# Mutating a minibinder against a tyrosine recombinase domain

The surface covered by this binder was a stretch of mostly hydrophobic helical side chains, bordered by charged residues and a tryptophan-bearing tail. It belonged to a tyrosine recombinase domain-containing protein from the Terrabacteria group.

Target sequence: MPTEEELKRYYEVVWKAKNFQDMMIVKTLMYTGVRVSELISIKLVDIDFHYCQIRINKGKGSKDRIVPFPQTFKELLAMHADSMKKKQAAYLFESSWKK

Starting minibinder, 80 residues: SKRRELRRLLRKLRRLVKRMEEKGVDPHGRILPIVDNIARNFREEFEDEDDDEESDYLIEALIRIVKILLSFLQELIRAQ

The predicted pose of the binder on its target:
Amino acid sequence: MPTEEELKRYYEVVWKAKNFQDMMIVKTLMYTGVRVSELISIKLVDIDFHYCQIRINKGKGSKDRIVPFPQTFKELLAMHADSMKKKQAAYLFESSWKK
Amino acid sequence: SKRRELRRLLRKLRRLVKRMEEKGVDPHGRILPIVDNIARNFREEFEDEDDDEESDYLIEALIRIVKILLSFLQELIRAQ
Repeated sequence: MPTEEELKRYYEVVWKAKNFQDMMIVKTLMYTGVRVSELISIKLVDIDFHYCQIRINKGKGSKDRIVPFPQTFKELLAMHADSMKKKQAAYLFESSWKK
Repeated sequence: SKRRELRRLLRKLRRLVKRMEEKGVDPHGRILPIVDNIARNFREEFEDEDDDEESDYLIEALIRIVKILLSFLQELIRAQ
């Protein structure tokens, strides 16, 4: 179990990162445990902030599933999702992969 | 090749995470499961070396994410 001081160092390093989207990528992987191929395909419309869950759609021989995320991640994830929505993006991390 | 580059980066990442564990620098004990998840993702979805446009795109995304994790962990170690 990390100590409270280790957690503070972790947050300071993450907060000083110059790329907010990179931080969100890491945090989403940490809190949901999804595969990277699933992460890059998360659509904004598939995130349910009321129930704190994400629908993971996989078209190639896999069935959709629902993964939860913790309530403590809700506000930060919603802030990022709103930013992407204002850019008229369809995907949670669209600018990182599609171009 | 991109697949060869990803394998190299994953090995580097695993070594770095192991060094972090030895030093007691482990953010919530969550980084090693992410590394294992990425490695499994690569084996299950890209083990076949047949190239197509979708495979190359996803492999590039994996490479980027591994590089992000490496940079993040290296900064975490330096912040000691």

The binder's second helix lay along target Met30, Arg35 and Val36, while its third ran from target Trp97 to Tyr10. Every structure and binding effect here was computed by a predictive model, and none was measured. Each variant was built on the best design so far, the current lead.

## Asn41Glu

Put simply, Asn41Glu made the binder stick much more tightly in the prediction. In the second helix, Asn41 had rested against target Arg35 and hydrogen-bonded to the Val36 backbone. Glutamate kept those contacts, formed a salt bridge with Arg35, and bonded to both the backbone and side chain of Ser37. The pose shifted, and binder Glu45 lost its bond to Ser37. A longer, negatively charged side chain apparently suited this cluster of hydrogen-bond donors. This variant became the current lead.

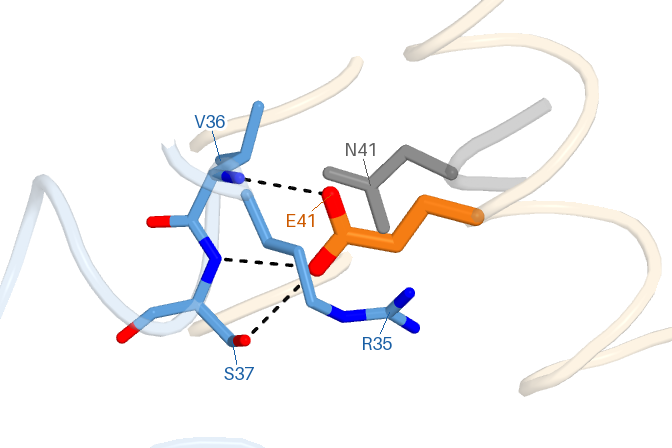
Asn41Glu is shown with the old side chain in gray, the new one in orange, and target Arg35, Val36 and Ser37 in blue. Each close-up shows one of several predicted models, with close polar atoms joined by dashes; the text follows the consensus of the predictions, so the two can differ.

## Tyr57Glu and Arg64Gln

Once Tyr57Glu and Arg64Gln were added in the third helix, binding was expected to increase. Glu57 kept the tyrosine's packing on target Ile40 and Trp97 and added a salt bridge to Lys98. Gln64 traded arginine's salt bridge with target Asp22 for hydrogen bonds to Ser95 and Ser96, staying against Trp97, which binder Glu60 now touched too. A more acidic binder may have suited the lysine-rich tail, though neither mutation was tried alone. Both were carried forward in the current lead.

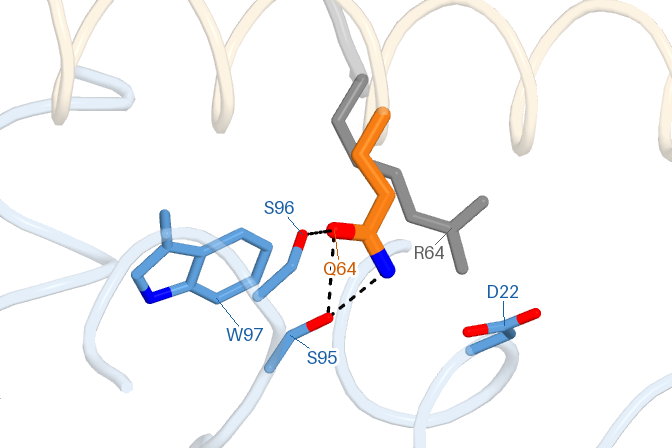
Arg64Gln is shown with target Asp22, Ser95, Ser96 and Trp97.

## Ile34Val

For the Ile34Val variant, modelled binding probably persisted unchanged. Valine packed against target Leu29 and Met30 as isoleucine had, although the pose moved and binder Ile68 reached target Trp15. This second-helix position seemed able to spare a carbon. The current lead kept isoleucine.

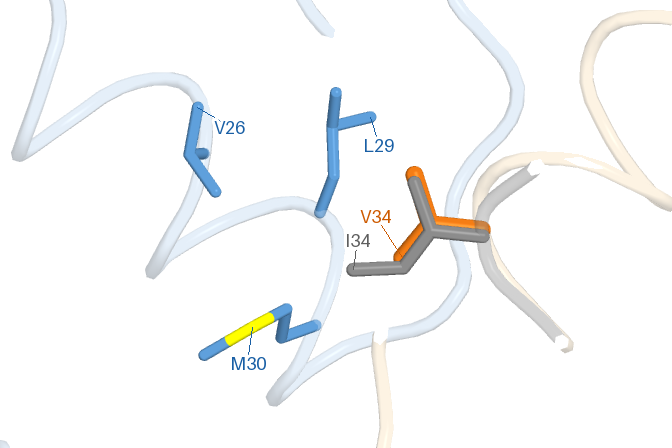
Ile34Val is shown with target Val26, Leu29 and Met30.

## Glu44Ile and Leu69Glu

Together, Glu44Ile and Leu69Glu made the predicted grip much looser. Glu44 had only grazed target Arg35, and isoleucine found no steady partner. Leu69 had packed on target Val26, whereas glutamate hydrogen-bonded to Tyr10 instead. The pose shifted, separating binder Ile38 from target Val36 and binder Glu57 from target Lys98. Putting a charge on a hydrophobic patch was the likelier culprit, but that remained an inference. Both mutations were dropped.

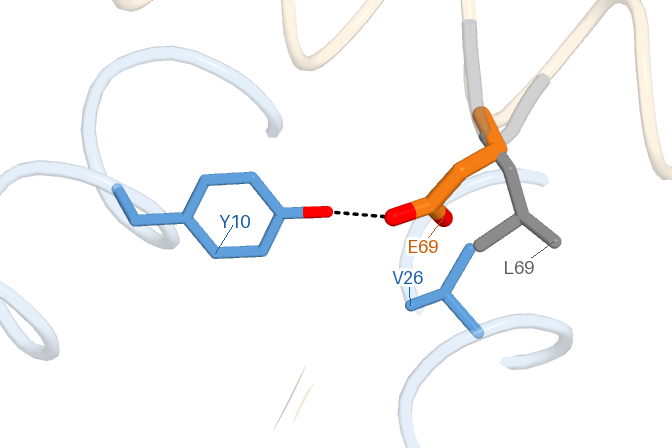
Leu69Glu is shown with target Tyr10 and Val26.

## Phe72Met

With Phe72Met, binding was expected to stay level with the current lead. The third-helix phenylalanine had covered target Tyr10, Tyr11 and Val14; methionine settled on Val14 and Val26. Elsewhere, binder Glu57 came away from target Ile40 and Trp97. A flexible hydrophobic chain seemed an adequate substitute for the ring, but it was not adopted.

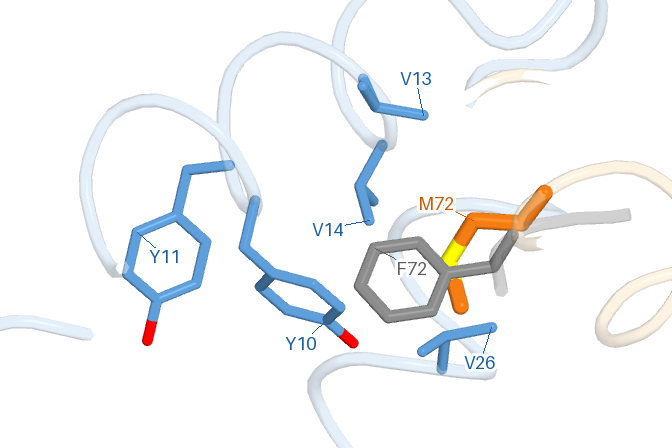
Phe72Met is shown with target Tyr10, Tyr11, Val13, Val14 and Val26.

## Glu41Ala and Ala79Asp

For the Glu41Ala and Ala79Asp variant, predicted binding deteriorated sharply. Alanine lost all of glutamate's contacts with target Arg35, Val36 and Ser37. Near the binder's end, Ala79 had just brushed target Val13, and aspartate held nothing steadily. Binder Phe42 and Glu45 gained contacts, while Arg30, Ile34 and Ile38 lost some. Removing the glutamate's hydrogen bonds plausibly explained most of the decline, and the pair was discarded.

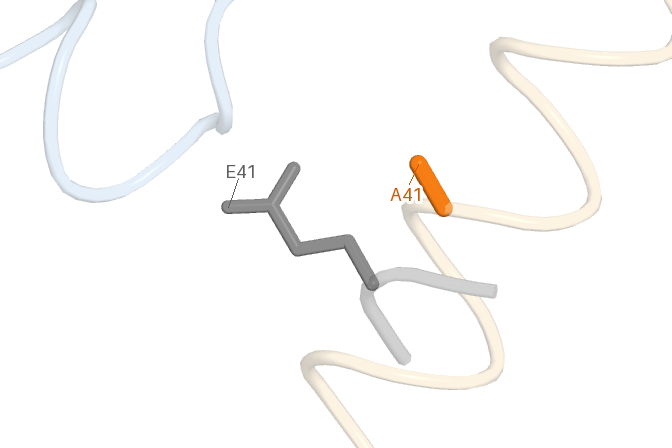
Glu41Ala is shown with the old binder laid onto the new pose, with no target residue close enough to be drawn.

## Leu69Met

Simply put, Leu69Met left the modelled binder sticking much as before. Methionine took over leucine's packing on target Val26, although binder Ile38 lost touch with target Val36. Set beside the earlier glutamate, this suggested that hydrophobic character mattered more here than exact shape. Leucine stayed.

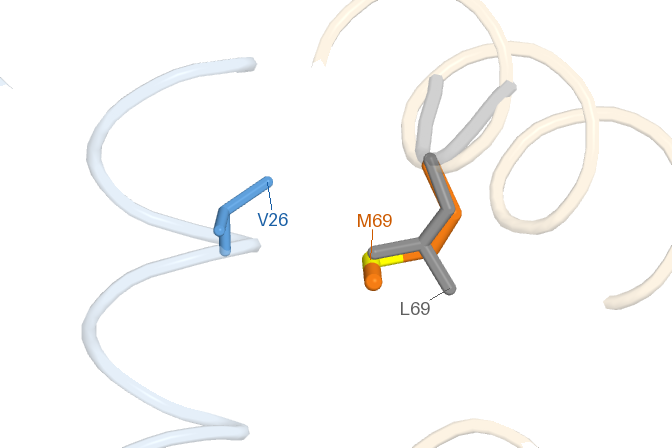
Leu69Met is shown with target Val26.

## Asp26Pro and Ile34Val

Once Asp26Pro was combined with Ile34Val, expected binding held level. In the binder's loop, Asp26 had scarcely reached target Tyr10, and proline made no lasting contact. Val34 again preserved the packing on target Leu29 and Met30. New contacts from binder Ile31, Ile68 and Leu76 brought no evident benefit, so the current lead stood.

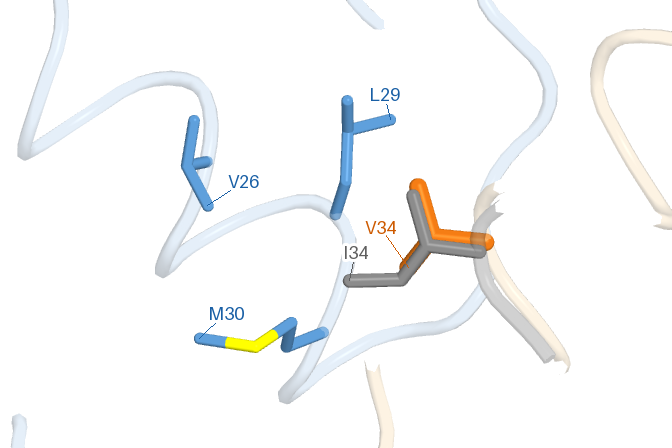
Ile34Val is shown with target Val26, Leu29 and Met30.

## Lys12Glu and Ser71Arg

For Lys12Glu with Ser71Arg, computed binding was essentially unchanged. Position 12, in the binder's first helix, had no steady target contact with either charge. In the third helix, Ser71 had leaned on target Lys18, and arginine instead formed a salt bridge with Asp22. Such pairs compete with water, which may be why this one added little. Neither mutation was kept.

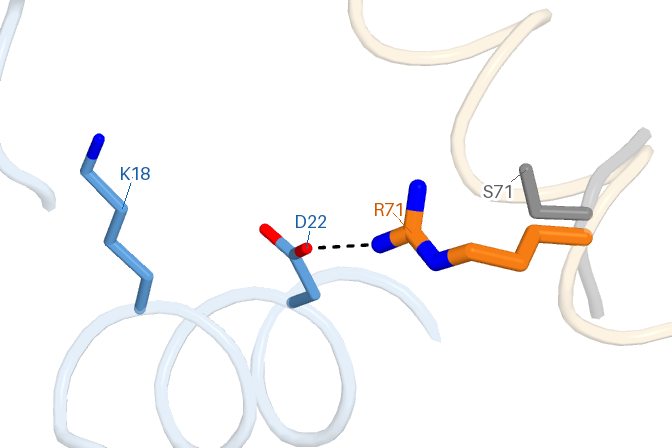
Ser71Arg is shown with target Lys18 and Asp22.

## Arg30Glu

In short, Arg30Glu left the predicted hold about as tight as before. This loop arginine had packed on target Pro2 and Met30, and glutamate retained only Met30. Since reversing the charge made so little difference, electrostatics seemed unimportant here. The current lead retained arginine.

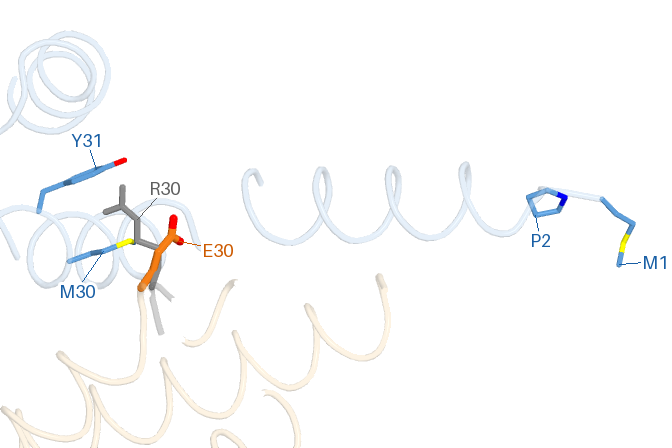
Arg30Glu is shown with target Met1, Pro2, Met30 and Tyr31.

## Leu58Asn and Phe72Met

With Leu58Asn and Phe72Met in place, binding was expected to match the current lead. Leu58, in the third helix, had touched target Val36 and Ser37, while asparagine touched only Ser37. Met72 left the phenylalanine's partners for target Trp15 and Val26. Methionine again appeared to find alternative hydrophobic packing, but the variant was not taken forward.

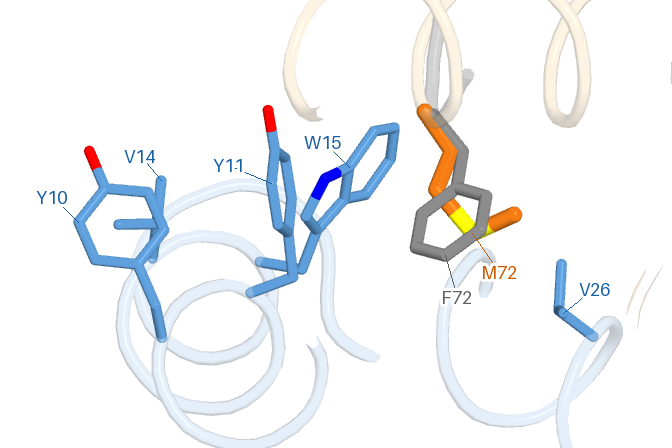
Phe72Met is shown with target Tyr10, Tyr11, Val14, Trp15 and Val26.

## Glu60Asp

For the Glu60Asp variant, binding in the model probably stayed the same. The shorter acid remained against target Trp97 and added a salt bridge to Lys99. That terminal lysine may have been too mobile for the pairing to count for much. Glutamate was retained.

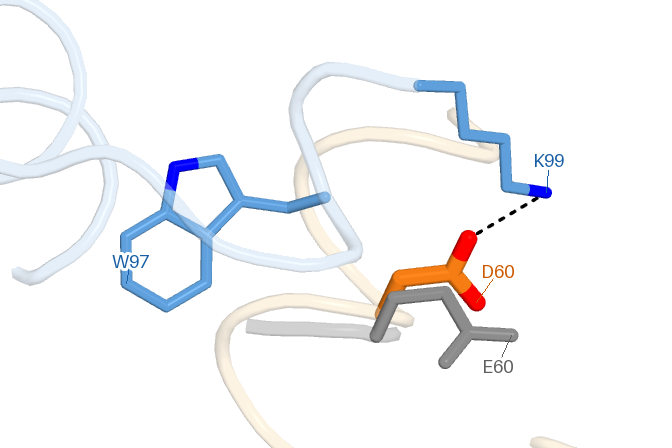
Glu60Asp is shown with target Trp97 and Lys99.

## Arg30Ala and Gln64Val

Put plainly, Arg30Ala and Gln64Val left the binder sticking about as well in the prediction. Ala30 kept target Met30 but lost Pro2. Val64 still packed on target Trp97, without glutamine's hydrogen bonds to Ser95 and Ser96. Binder Glu60 picked up a bond to Ser96, perhaps compensating, so the glutamine's own bonds appeared dispensable. The current lead was unchanged.

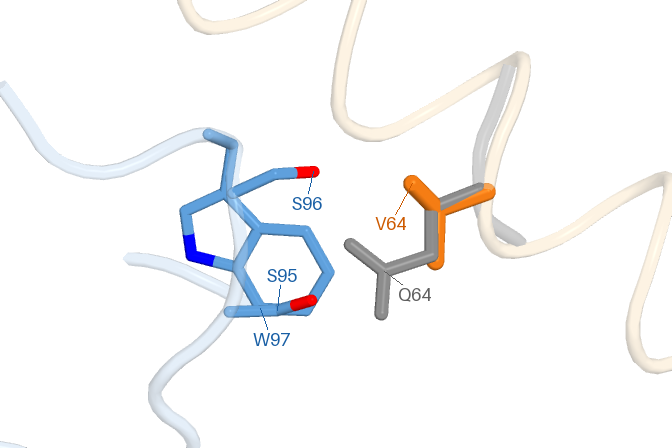
Gln64Val is shown with target Ser95, Ser96 and Trp97.

## Ala61Val and Glu75Leu

Once Ala61Val and Glu75Leu were introduced in the third helix, binding was expected to decrease. Valine touched target Ile40 and Trp97, as alanine had. Leu75 packed on target Trp15, where glutamate had only skimmed Val13. However, the pose shifted, and binder Glu57 lost target Ile40, Trp97 and Lys98. The bulkier valine may have wedged that end of the helix away, though Leu75 could have contributed. Both were set aside.

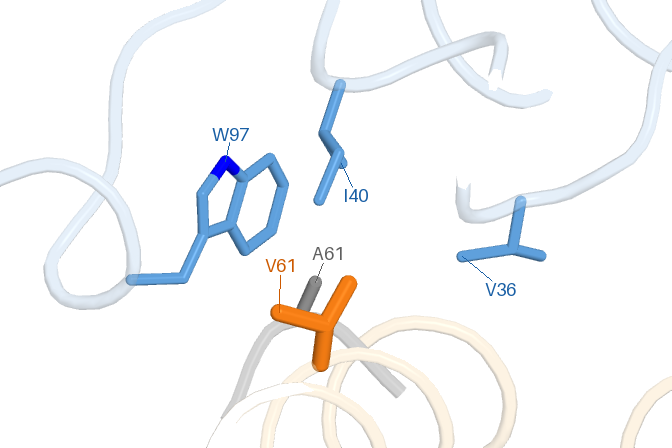
Ala61Val is shown with target Val36, Ile40 and Trp97.

## Ile65Leu and Phe72Gly

For the Ile65Leu and Phe72Gly variant, modelled binding deteriorated. Ile65, midway along the third helix, had packed on target Ile25 and Val36; leucine met Leu29 instead. Glycine gave up target Tyr10, Tyr11 and Val14 with no replacement, and binder Ile38 lost target Val36. Unlike methionine, glycine offered no hydrophobic bulk, and it also tends to destabilize helices. Either mutation could have been responsible, and neither was kept.

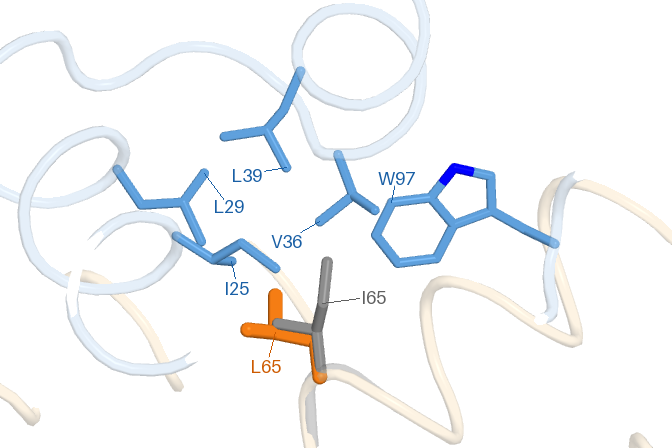
Ile65Leu is shown with target Ile25, Leu29, Val36, Leu39 and Trp97.

## Glu41Val and Glu75Val

Put simply, Glu41Val and Glu75Val made the predicted attachment far weaker. Val41 still touched target Arg35 but lost the hydrogen bonds to Val36 and Ser37, while Val75 lost the faint contact with target Val13. The pose moved, and binder Glu57, Glu60 and Gln64 each lost a contact with the target's tail. As with alanine, a nonpolar residue at 41 seemed unable to replace glutamate. The pair was rejected.

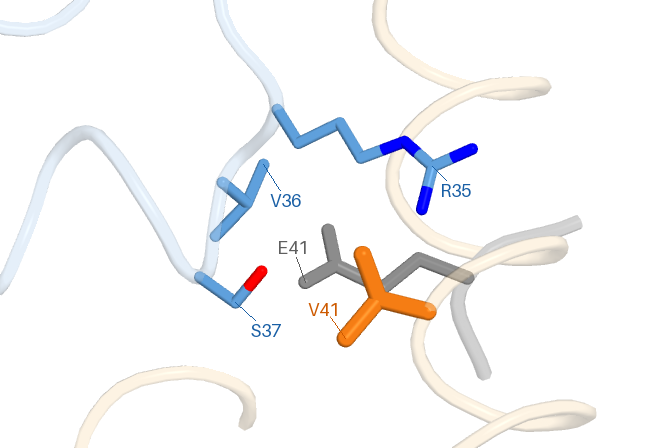
Glu41Val is shown with target Arg35, Val36 and Ser37.

## What this target wanted

The best design carried Asn41Glu, Tyr57Glu and Arg64Gln. Its predicted binding was far better than that of the starting design, and its interface was modelled with confidence.

Final sequence: SKRRELRRLLRKLRRLVKRMEEKGVDPHGRILPIVDNIAREFREEFEDEDDDEESDELIEALIQIVKILLSFLQELIRAQ

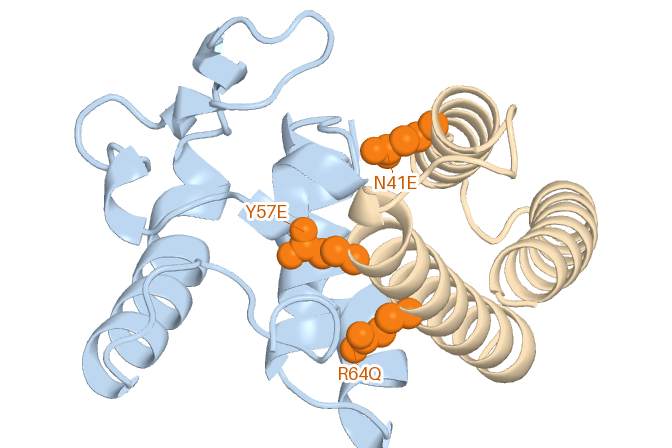
The final complex is shown with the target in pale blue, the binder in pale orange, and the side chains that differ from the start as orange spheres.

Above all, the predictions favored glutamate at binder position 41, beside target Arg35 and hydrogen-bonded to Val36 and Ser37. At the target's tail, they favored Glu57 and Gln64 as a pair around Trp97, although valine was tolerated at 64.

The rest of the interface was largely hydrophobic. Isoleucine or valine served at binder position 34, leucine or methionine at 69, and phenylalanine or methionine at 72. Binder Ile38, Leu62 and Leu76 also packed on the target but were never varied. With less certainty, the predictions favored a small alanine at 61 and isoleucine at 65.

On the evidence of paired mutations, the things to avoid were a nonpolar residue at 41, a charge at 69 and glycine at 72. New salt bridges from positions 60 and 71 brought no predicted gain.